Substitutions in a nanobody against a DUF3343 domain-containing protein

The target is a bacterial DUF3343 domain-containing protein.

Target sequence: MVNDQDYVAIFHSIHRVLRAEQLLKQRQVAFLLIPVPRKLTSDCGLALRIAPANLAAVFAELAGAGLLPPELYQLRGGEYVALDPEALAPSAGTT

Starting nanobody, numbered sequentially along the chain: QVQLQESGGGLVQAGGSLRLSCAASGNTSHIYAIGWYRQAPGKEREFVAAISIGGNTDYADSVKGRFTISRDNAKNTVYLQMNSLKPEDTAVYYCASDGHRYWGQGTQVTVSS

This is the structural model for those sequences.
Amino acid sequence: MVNDQDYVAIFHSIHRVLRAEQLLKQRQVAFLLIPVPRKLTSDCGLALRIAPANLAAVFAELAGAGLLPPELYQLRGGEYVALDPEALAPSAGTT
Amino acid sequence: QVQLQESGGGLVQAGGSLRLSCAASGNTSHIYAIGWYRQAPGKEREFVAAISIGGNTDYADSVKGRFTISRDNAKNTVYLQMNSLKPEDTAVYYCASDGHRYWGQGTQVTVSS
């Protein structure tokens, strides 16, 4: 179940979503592993649910580990709105 | 608590086949994926294949086309069919749940040339 305003990160690879899960648990950053919502699609069938309060921390860790999800959505009023995952990654100060 | 038990390992000649099983027992309602990993002597453990609760699969490049992962939901068992085995596939094979929270004890696979 995805609450309104929550984010859903899609990885398209079971191995990558499980690596992301392991990293976030190790770093004690809050998230939930979920089946991909029916309105979305994924090659792996799994996704991360991220509450708005935790989004910045999740993306800081994933970007630092090279595990940025290729797709990100936010549930807004019953509809999933696509967002740019790279826009949320912290800048590393490189070109 | 969840227990994972691997079986089906053994000695096989190159080009041969083996089928590994990973039987899960206990409170499995929170397991969304089961993966196979392997570790050869002196090497780090590496990913082999995984299957999600919905039946999606993922494979390491080194085993694509040779290994097939599958799941029997009624038996809470995940299988790894390993075909066209090579000496470099020699390793202890482990199954693990999502988050790497639960691991089996491992089953030895030895592929002779």

All structures and binding outcomes here are computed predictions, and none comes from an assay.

Trial 1. Under I51N+N56M+D98K, the interface is predicted to become far weaker than that of the starting design, which is the first parent. In the parent's CDR2, Ile51 grazes target Ile14, while Asn56 lies against target Asp43 and Cys44 and hydrogen-bonds to the Asp43 backbone. In CDR3, Asp98 sits near the like charge of target Glu21. Lysine might relieve that repulsion, but methionine cannot replace asparagine's hydrogen bond. The variant cannot be placed reliably, and the three effects cannot be separated.

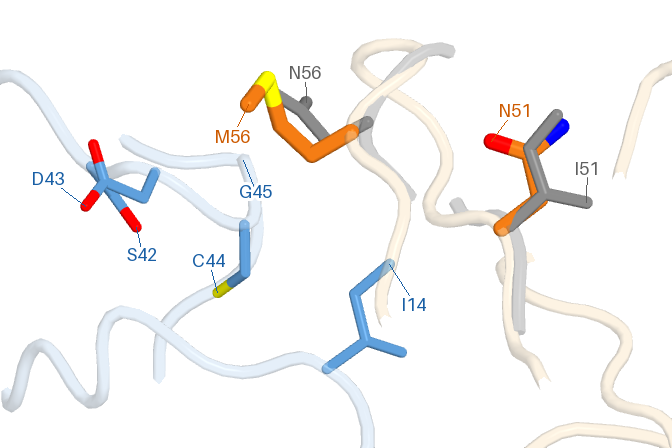
N56M+I51N on the parent's pose, with old side chains gray, new ones orange, and target Ile14, Asp43, Cys44 and their neighbors blue. In every panel, a dashed line is a polar contact in that particular model; the description keeps to bonds found in a majority of the models.

Trial 2. N56E+T57D+G99N is flagged for a large predicted loss of affinity. Binder Asn56 is again replaced, along with Thr57, which brushes target Ile14, and Gly99, whose backbone hydrogen-bonds to target Glu21. No dependable binding mode emerges. Two new carboxylates near target Asp43 may be repelled, although the change in CDR3 could also contribute.

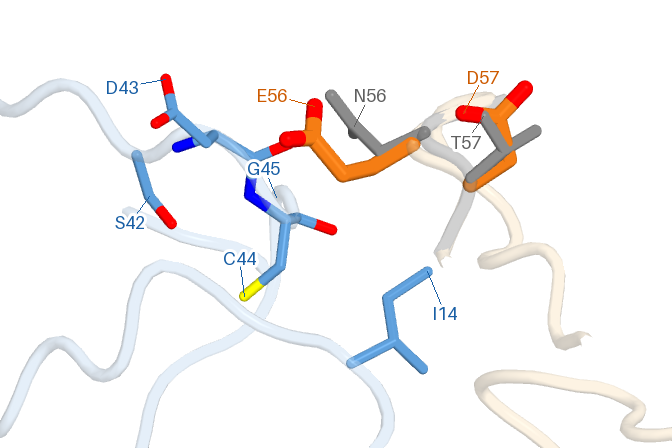
N56E+T57D on the parent's pose, beside target Ile14, Asp43 and Cys44.

Trial 3. If D58S+D98A is made, predicted binding is far poorer. Binder Asp58 hydrogen-bonds to target Ser13 and to the backbone of Ile14 and His15, at the start of a helix. Exposed backbone NH groups make such sites well suited to a carboxylate. The shorter, neutral serine probably serves less well, but the variant's position is uncertain and binder Asp98 changes too.

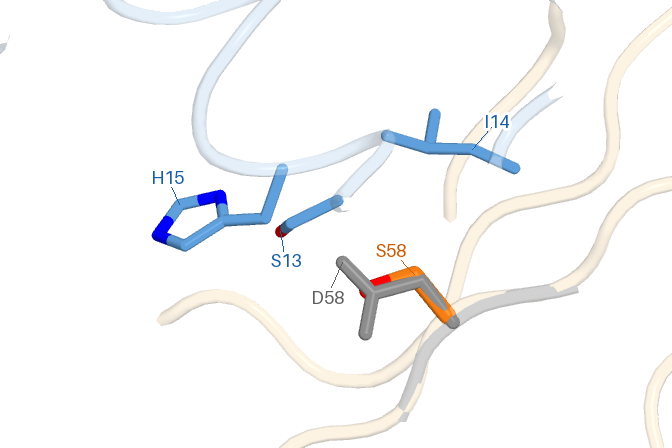
D58S on the parent's pose, beside target Ser13, Ile14 and His15.

Trial 4. Under A50G+I51M, the modelled interface becomes weaker. Binder Ala50 rests against target Ile14, which binder Ile51 only grazes. Glycine removes the contacting methyl group and loosens the backbone. Either could matter, as could the methionine, and there is no trustworthy model of the complex to decide among them.

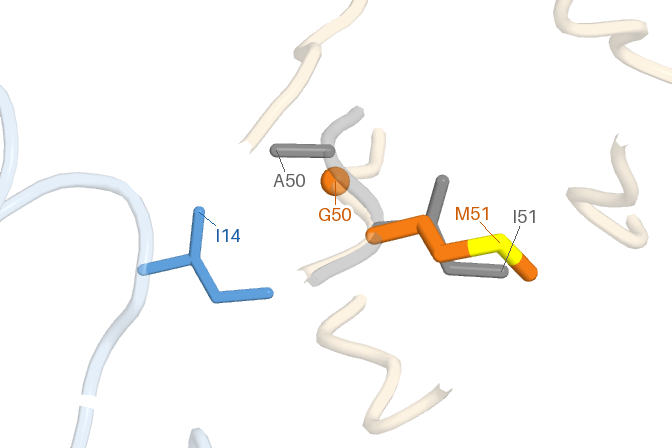
A50G+I51M beside target Ile14.

Trial 5. Y32G+A33S+S52L is flagged for a steep fall in predicted affinity. In the parent, Tyr32 covers target Leu33 and Pro35, Ala33 meets target Leu18, and Ser52 touches target Leu46 while hydrogen-bonding to the backbone of target Cys44. The substitutions strip nonpolar surface from CDR1 and put a bulky group in place of a small hydroxyl in CDR2. Any of these might explain why the variant finds no clear placement.

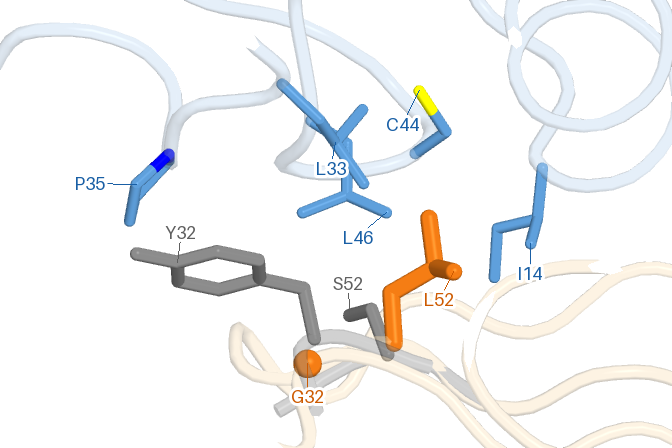
S52L+Y32G on the parent's pose, beside target Leu33, Pro35, Cys44 and Leu46.

Trial 6. If D98L+G99S is made, binding is expected to be much poorer. Binder Asp98 contacts target Leu33 close to target Glu21, which bonds to the backbone of binder Gly99. Leucine would remove the charge conflict, yet no convincing complex forms. With trials 1 and 3, this suggests that removing that charge is not enough to offset the accompanying changes.

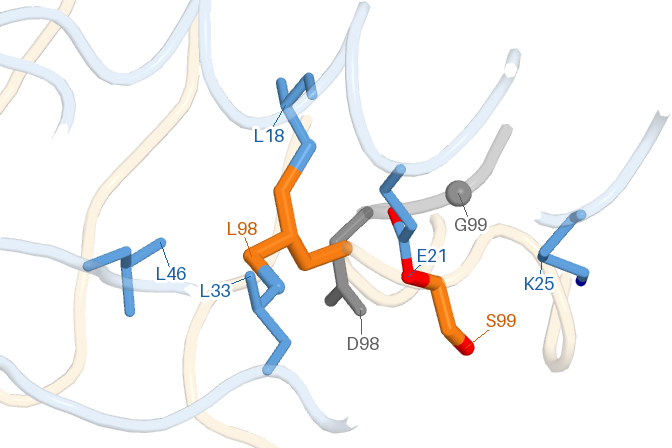
D98L+G99S beside target Leu18, Glu21, Lys25 and Leu33.

Trial 7. Under A33I, the interface is predicted to become far weaker. Binder Ala33 already reaches target Leu18 with only a methyl group. Isoleucine matches the hydrophobic surroundings, but its branched side chain probably needs more room than there is. Crowding remains an inference, since the variant has no reliable pose.

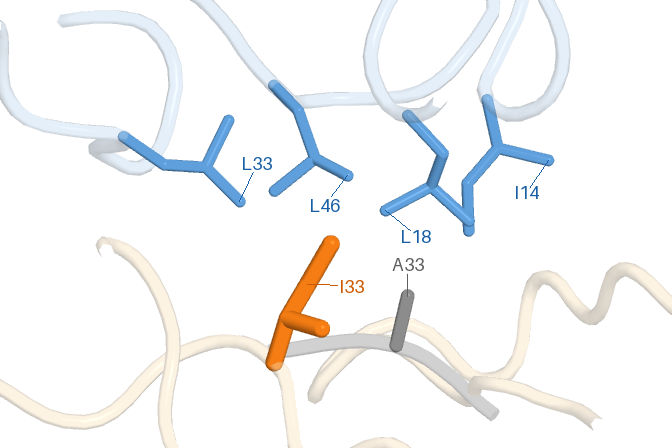
A33I among target Ile14, Leu18, Leu33 and Leu46.

Trial 8. S52T+D98H+G99P is flagged for a predicted affinity gain and replaces the starting design as the parent. Binder Thr52 gives up serine's bond to target Cys44 but lies against both Ile14 and Leu46 of the target. Binder His98 turns the charge conflict with target Glu21 into a hydrogen bond and meets target Leu18. Binder Pro99 contacts target Leu33, and its backbone bonds to target Lys25 instead of Glu21. Elsewhere, binder Arg101 forms a salt bridge with target Glu21 and binder Tyr32 reaches target Ile34, while the binder's Ala33, Ala50 and Asp58 lose some packing. A better match to the target helix is a plausible explanation, but this trial isolates no single substitution.

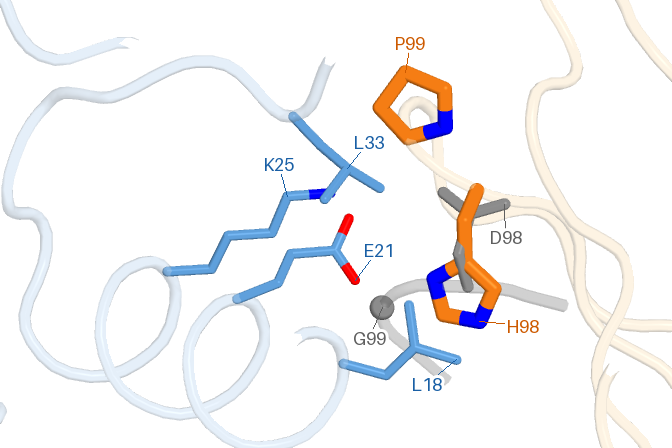
D98H+G99P beside target Leu18, Glu21, Lys25 and Leu33.

Trial 9. If Y32K is made, predicted binding is comparable, and the parent is kept. Binder Lys32 holds on to target Leu33 and Pro35, presumably through its aliphatic stem, but loses Ile34. Binder Pro99 also loses its bond to target Lys25, while binder Ala33 and Arg101 gain contacts with target Leu18 and Gln22, respectively. An aromatic ring appears dispensable at position 32.

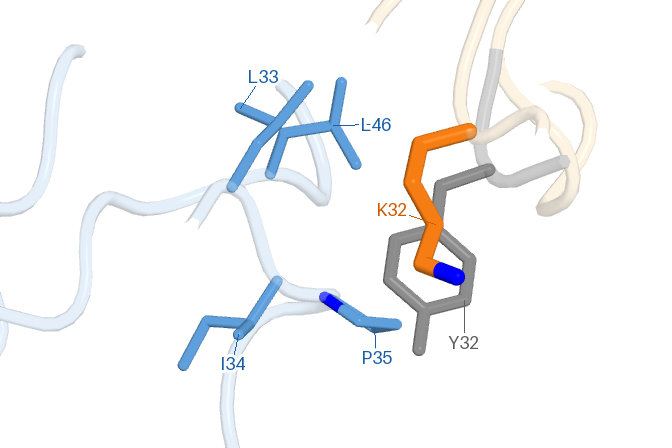
Y32K beside target Leu33, Ile34, Pro35 and Leu46.

Trial 10. Under D58S, the modelled interface becomes far weaker. The substitution from trial 3 now stands alone, and it is enough to leave the nanobody without a well-defined pose. The hydrogen bonds from binder Asp58 to target Ser13 and the backbone of Ile14 and His15 appear to be an anchor that serine lacks the reach or charge to reproduce.

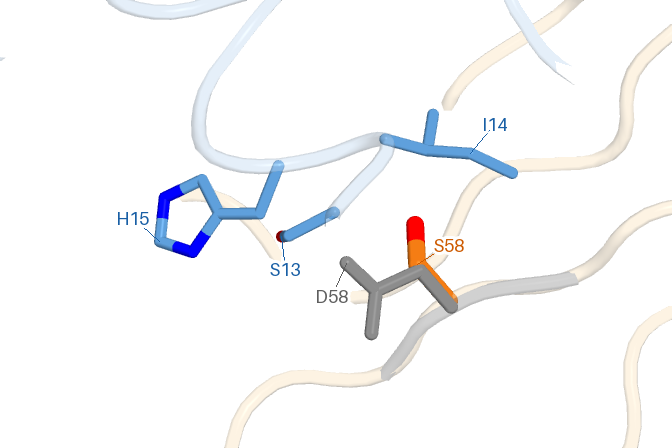
D58S on the parent's pose, next to target Ser13, Ile14 and His15.

Trial 11. Y32L+H100Q is flagged for a gain in predicted affinity, and both substitutions are carried forward. Binder Leu32 keeps tyrosine's contacts with target Leu33, Ile34 and Pro35 and adds Leu46, an aliphatic match for these nonpolar strand residues. Binder His100 has no steady contact, and Gln100 only skims target Lys25. The contacts point toward leucine as the cause, but it is not tested alone.

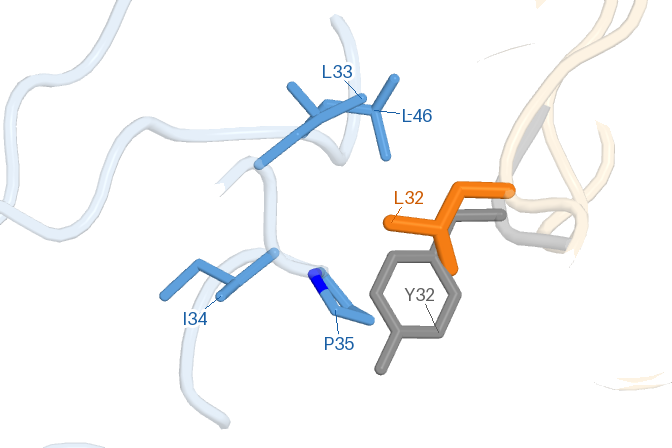
Y32L beside target Leu33, Ile34, Pro35 and Leu46.

Trial 12. If D58N+R101M is made, binding is expected to be poorer. Binder Asn58 keeps the hydrogen bonds to target Ser13 and His15 but loses the one to the Ile14 backbone, consistent with an accepting oxygen becoming an NH2 group. Binder Met101 trades the salt bridge with target Glu21 for packing against target Gln22 and Lys25, and binder Tyr37 and His98 also gain contacts with that glutamine. A weakened anchor may outweigh these additions, though the two substitutions are confounded.

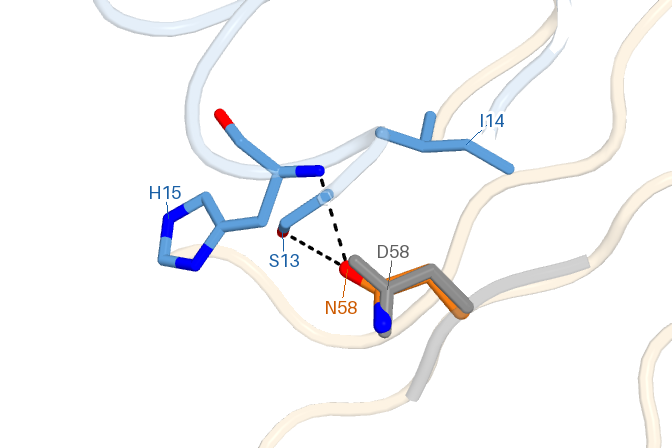
D58N beside target Ser13, Ile14 and His15.

Trial 13. Under P99G, the interface is predicted to become weaker. The backbone of binder Gly99 bonds to both Glu21 and Lys25 of the target, but proline's contact with target Leu33 is gone. Binder His98 shifts from target Leu18 to Leu33, and binder Arg101 loses its salt bridge. Proline's ring probably both packs and holds CDR3 in a shape that positions its neighbors.

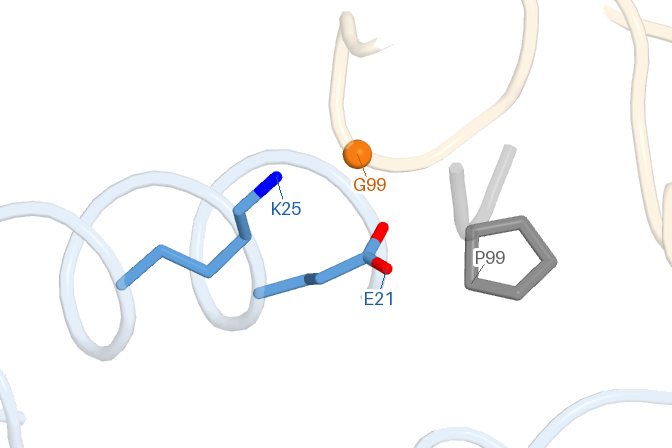
P99G beside target Glu21 and Lys25, with the parent laid onto the variant's pose.

Trial 14. R101G is flagged for a predicted affinity gain and joins the parent. The salt bridge to target Glu21 disappears, and binder Gly101 scarcely reaches target Lys25. However, binder Tyr37, in the framework, now hydrogen-bonds to target Gln22, and binder His98 rests against the same residue. Removing arginine may let these neighbors settle against the helix. Both contacts also appear with methionine in trial 12, which adds to the suspicion that D58N causes the loss there.

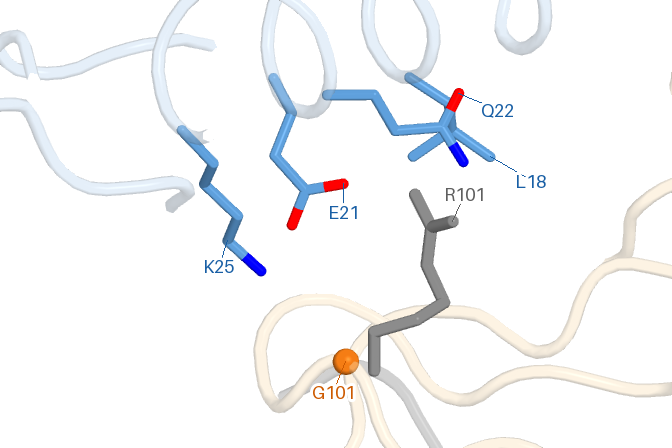
R101G beside target Leu18, Glu21, Gln22 and Lys25.

Trial 15. If P99Y is made, predicted binding is far poorer. Binder Tyr99 makes only glancing contact with target Glu21 and Lys25, giving up proline's backbone bond to Lys25 and its packing against target Leu33. Binder Tyr37 and His98 both let go of target Gln22, and new packing by binder Ala50 and His98 does not compensate. The larger ring seems to unsettle the loop's fit.

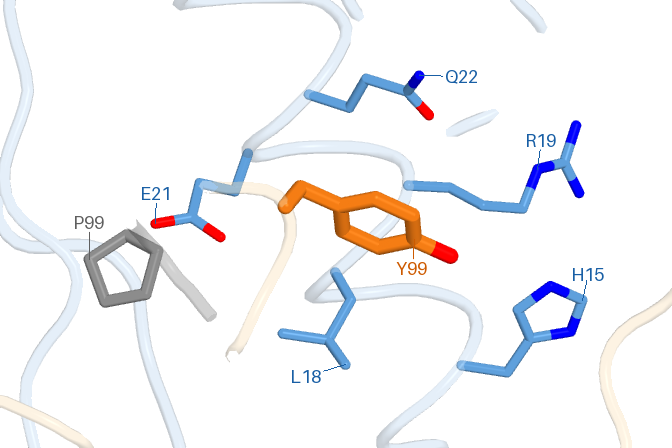
P99Y near target Leu18, Glu21 and Gln22, with the parent laid onto the variant's pose.

Trial 16. Under T57I+D58L+G101F, the computed interface becomes much weaker. Leucine resembles binder Asp58 in shape but cannot accept hydrogen bonds from the start of the target helix. That could account for the lack of a credible pose, although the added bulk at binder positions 57 and 101, both marginal contacts in the parent, may contribute.

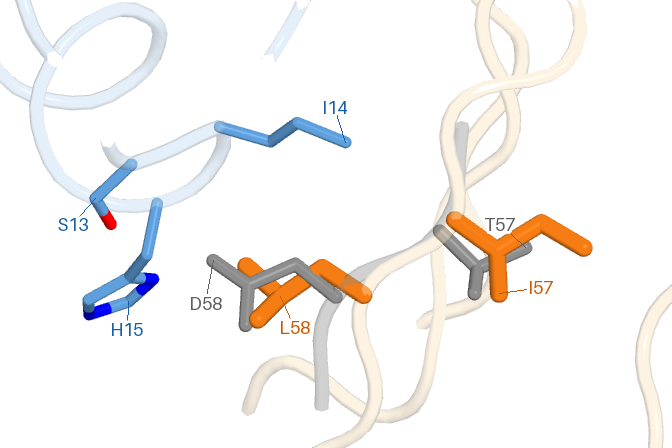
D58L+T57I beside target Ser13, Ile14 and His15.

Trial 17. L32Y+H98I+P99G is flagged for a large predicted loss of affinity. Two substitutions restore starting residues, removing binder Leu32 and Pro99 from the patch around target Leu33. The third replaces binder His98, which lies along target Leu18, Glu21 and Gln22, with a side chain unable to hydrogen-bond to the glutamate. The variant's placement is unresolved, as is each substitution's share of the loss.

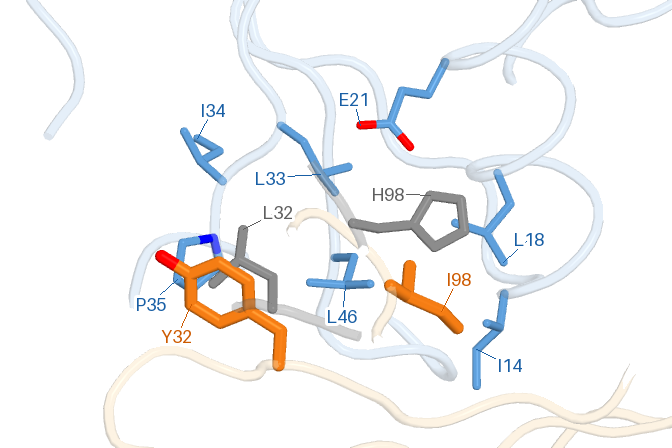
H98I+L32Y beside target Leu18, Glu21, Leu33, Pro35 and Leu46.

Trial 18. If P99G is made in the parent that now carries Gly101, binding is expected to be poorer. The backbone of binder Gly99 bonds to target Glu21 instead of Lys25. Binder His98 moves from target Leu18 and Gln22 to Leu33, and binder Tyr37 loses its hydrogen bond. Proline's advantage thus does not seem to depend on the salt bridge lost in trial 13.

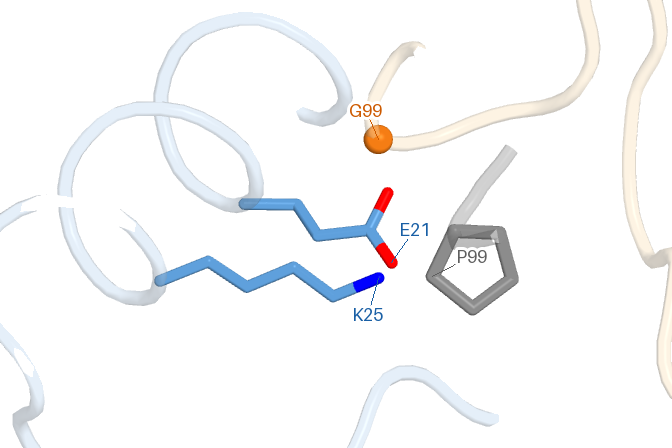
P99G next to target Glu21 and Lys25, with the parent laid onto the variant's pose.

Trial 19. Under T52K, the interface is predicted to become far weaker. Binder Thr52 nestles against target Ile14 and Leu46, where a long, charged side chain would probably be crowded and poorly solvated. No reliable complex is available to confirm this, but a size limit would also fit the result with leucine in trial 5.

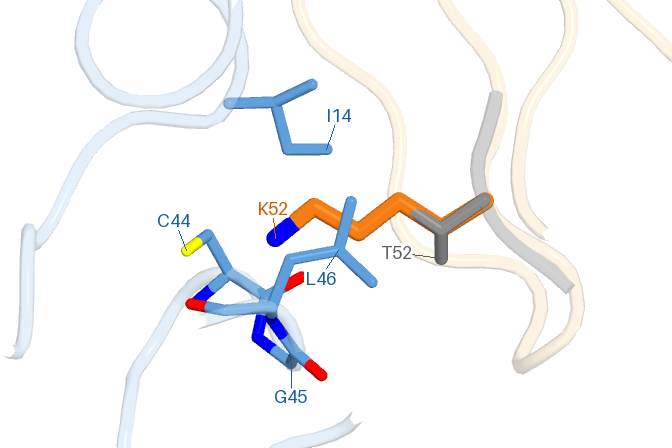
T52K on the parent's pose, beside target Ile14, Cys44, Gly45 and Leu46.

The best design is that of trial 14, which carries Y32L+S52T+D98H+G99P+H100Q+R101G. It is predicted to bind far better than the starting design, and its interface is modelled with confidence.

Final sequence: QVQLQESGGGLVQAGGSLRLSCAASGNTSHILAIGWYRQAPGKEREFVAAITIGGNTDYADSVKGRFTISRDNAKNTVYLQMNSLKPEDTAVYYCASHPQGYWGQGTQVTVSS

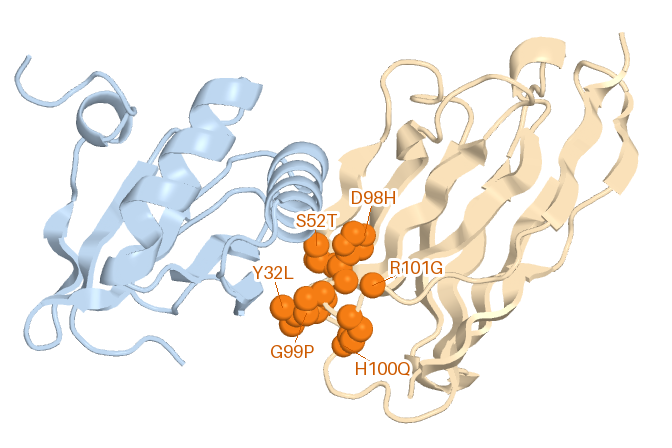
The final complex, with the target pale blue, the binder pale orange and side chains that differ from the start as orange spheres.

For this target, the predictions favor aspartate at binder position 58, hydrogen-bonded to target Ser13 and the backbone of Ile14 and His15. On the nonpolar surface, they favor leucine at binder position 32, spanning target Leu33, Ile34, Pro35 and Leu46, and a compact threonine at 52, against target Ile14 and Leu46. Along the target helix, they favor binder His98 bonded to Glu21, a rigid proline at 99, and glycine at 101, which seems to let binder Tyr37 reach target Gln22. The support for binder Leu32, Thr52 and His98 comes mainly from combined substitutions. Binder Phe47 and Asn56 complete the interface against target His15 and Cys44, respectively.

The predictions disfavor replacing binder Asp58 or Pro99 and putting bulky side chains at binder positions 33 or 52. Both variants that replace binder Asn56 also fare badly, although neither isolates it. A salt bridge from binder position 101 to target Glu21 need not be preserved, since predicted binding improves when glycine takes the arginine's place.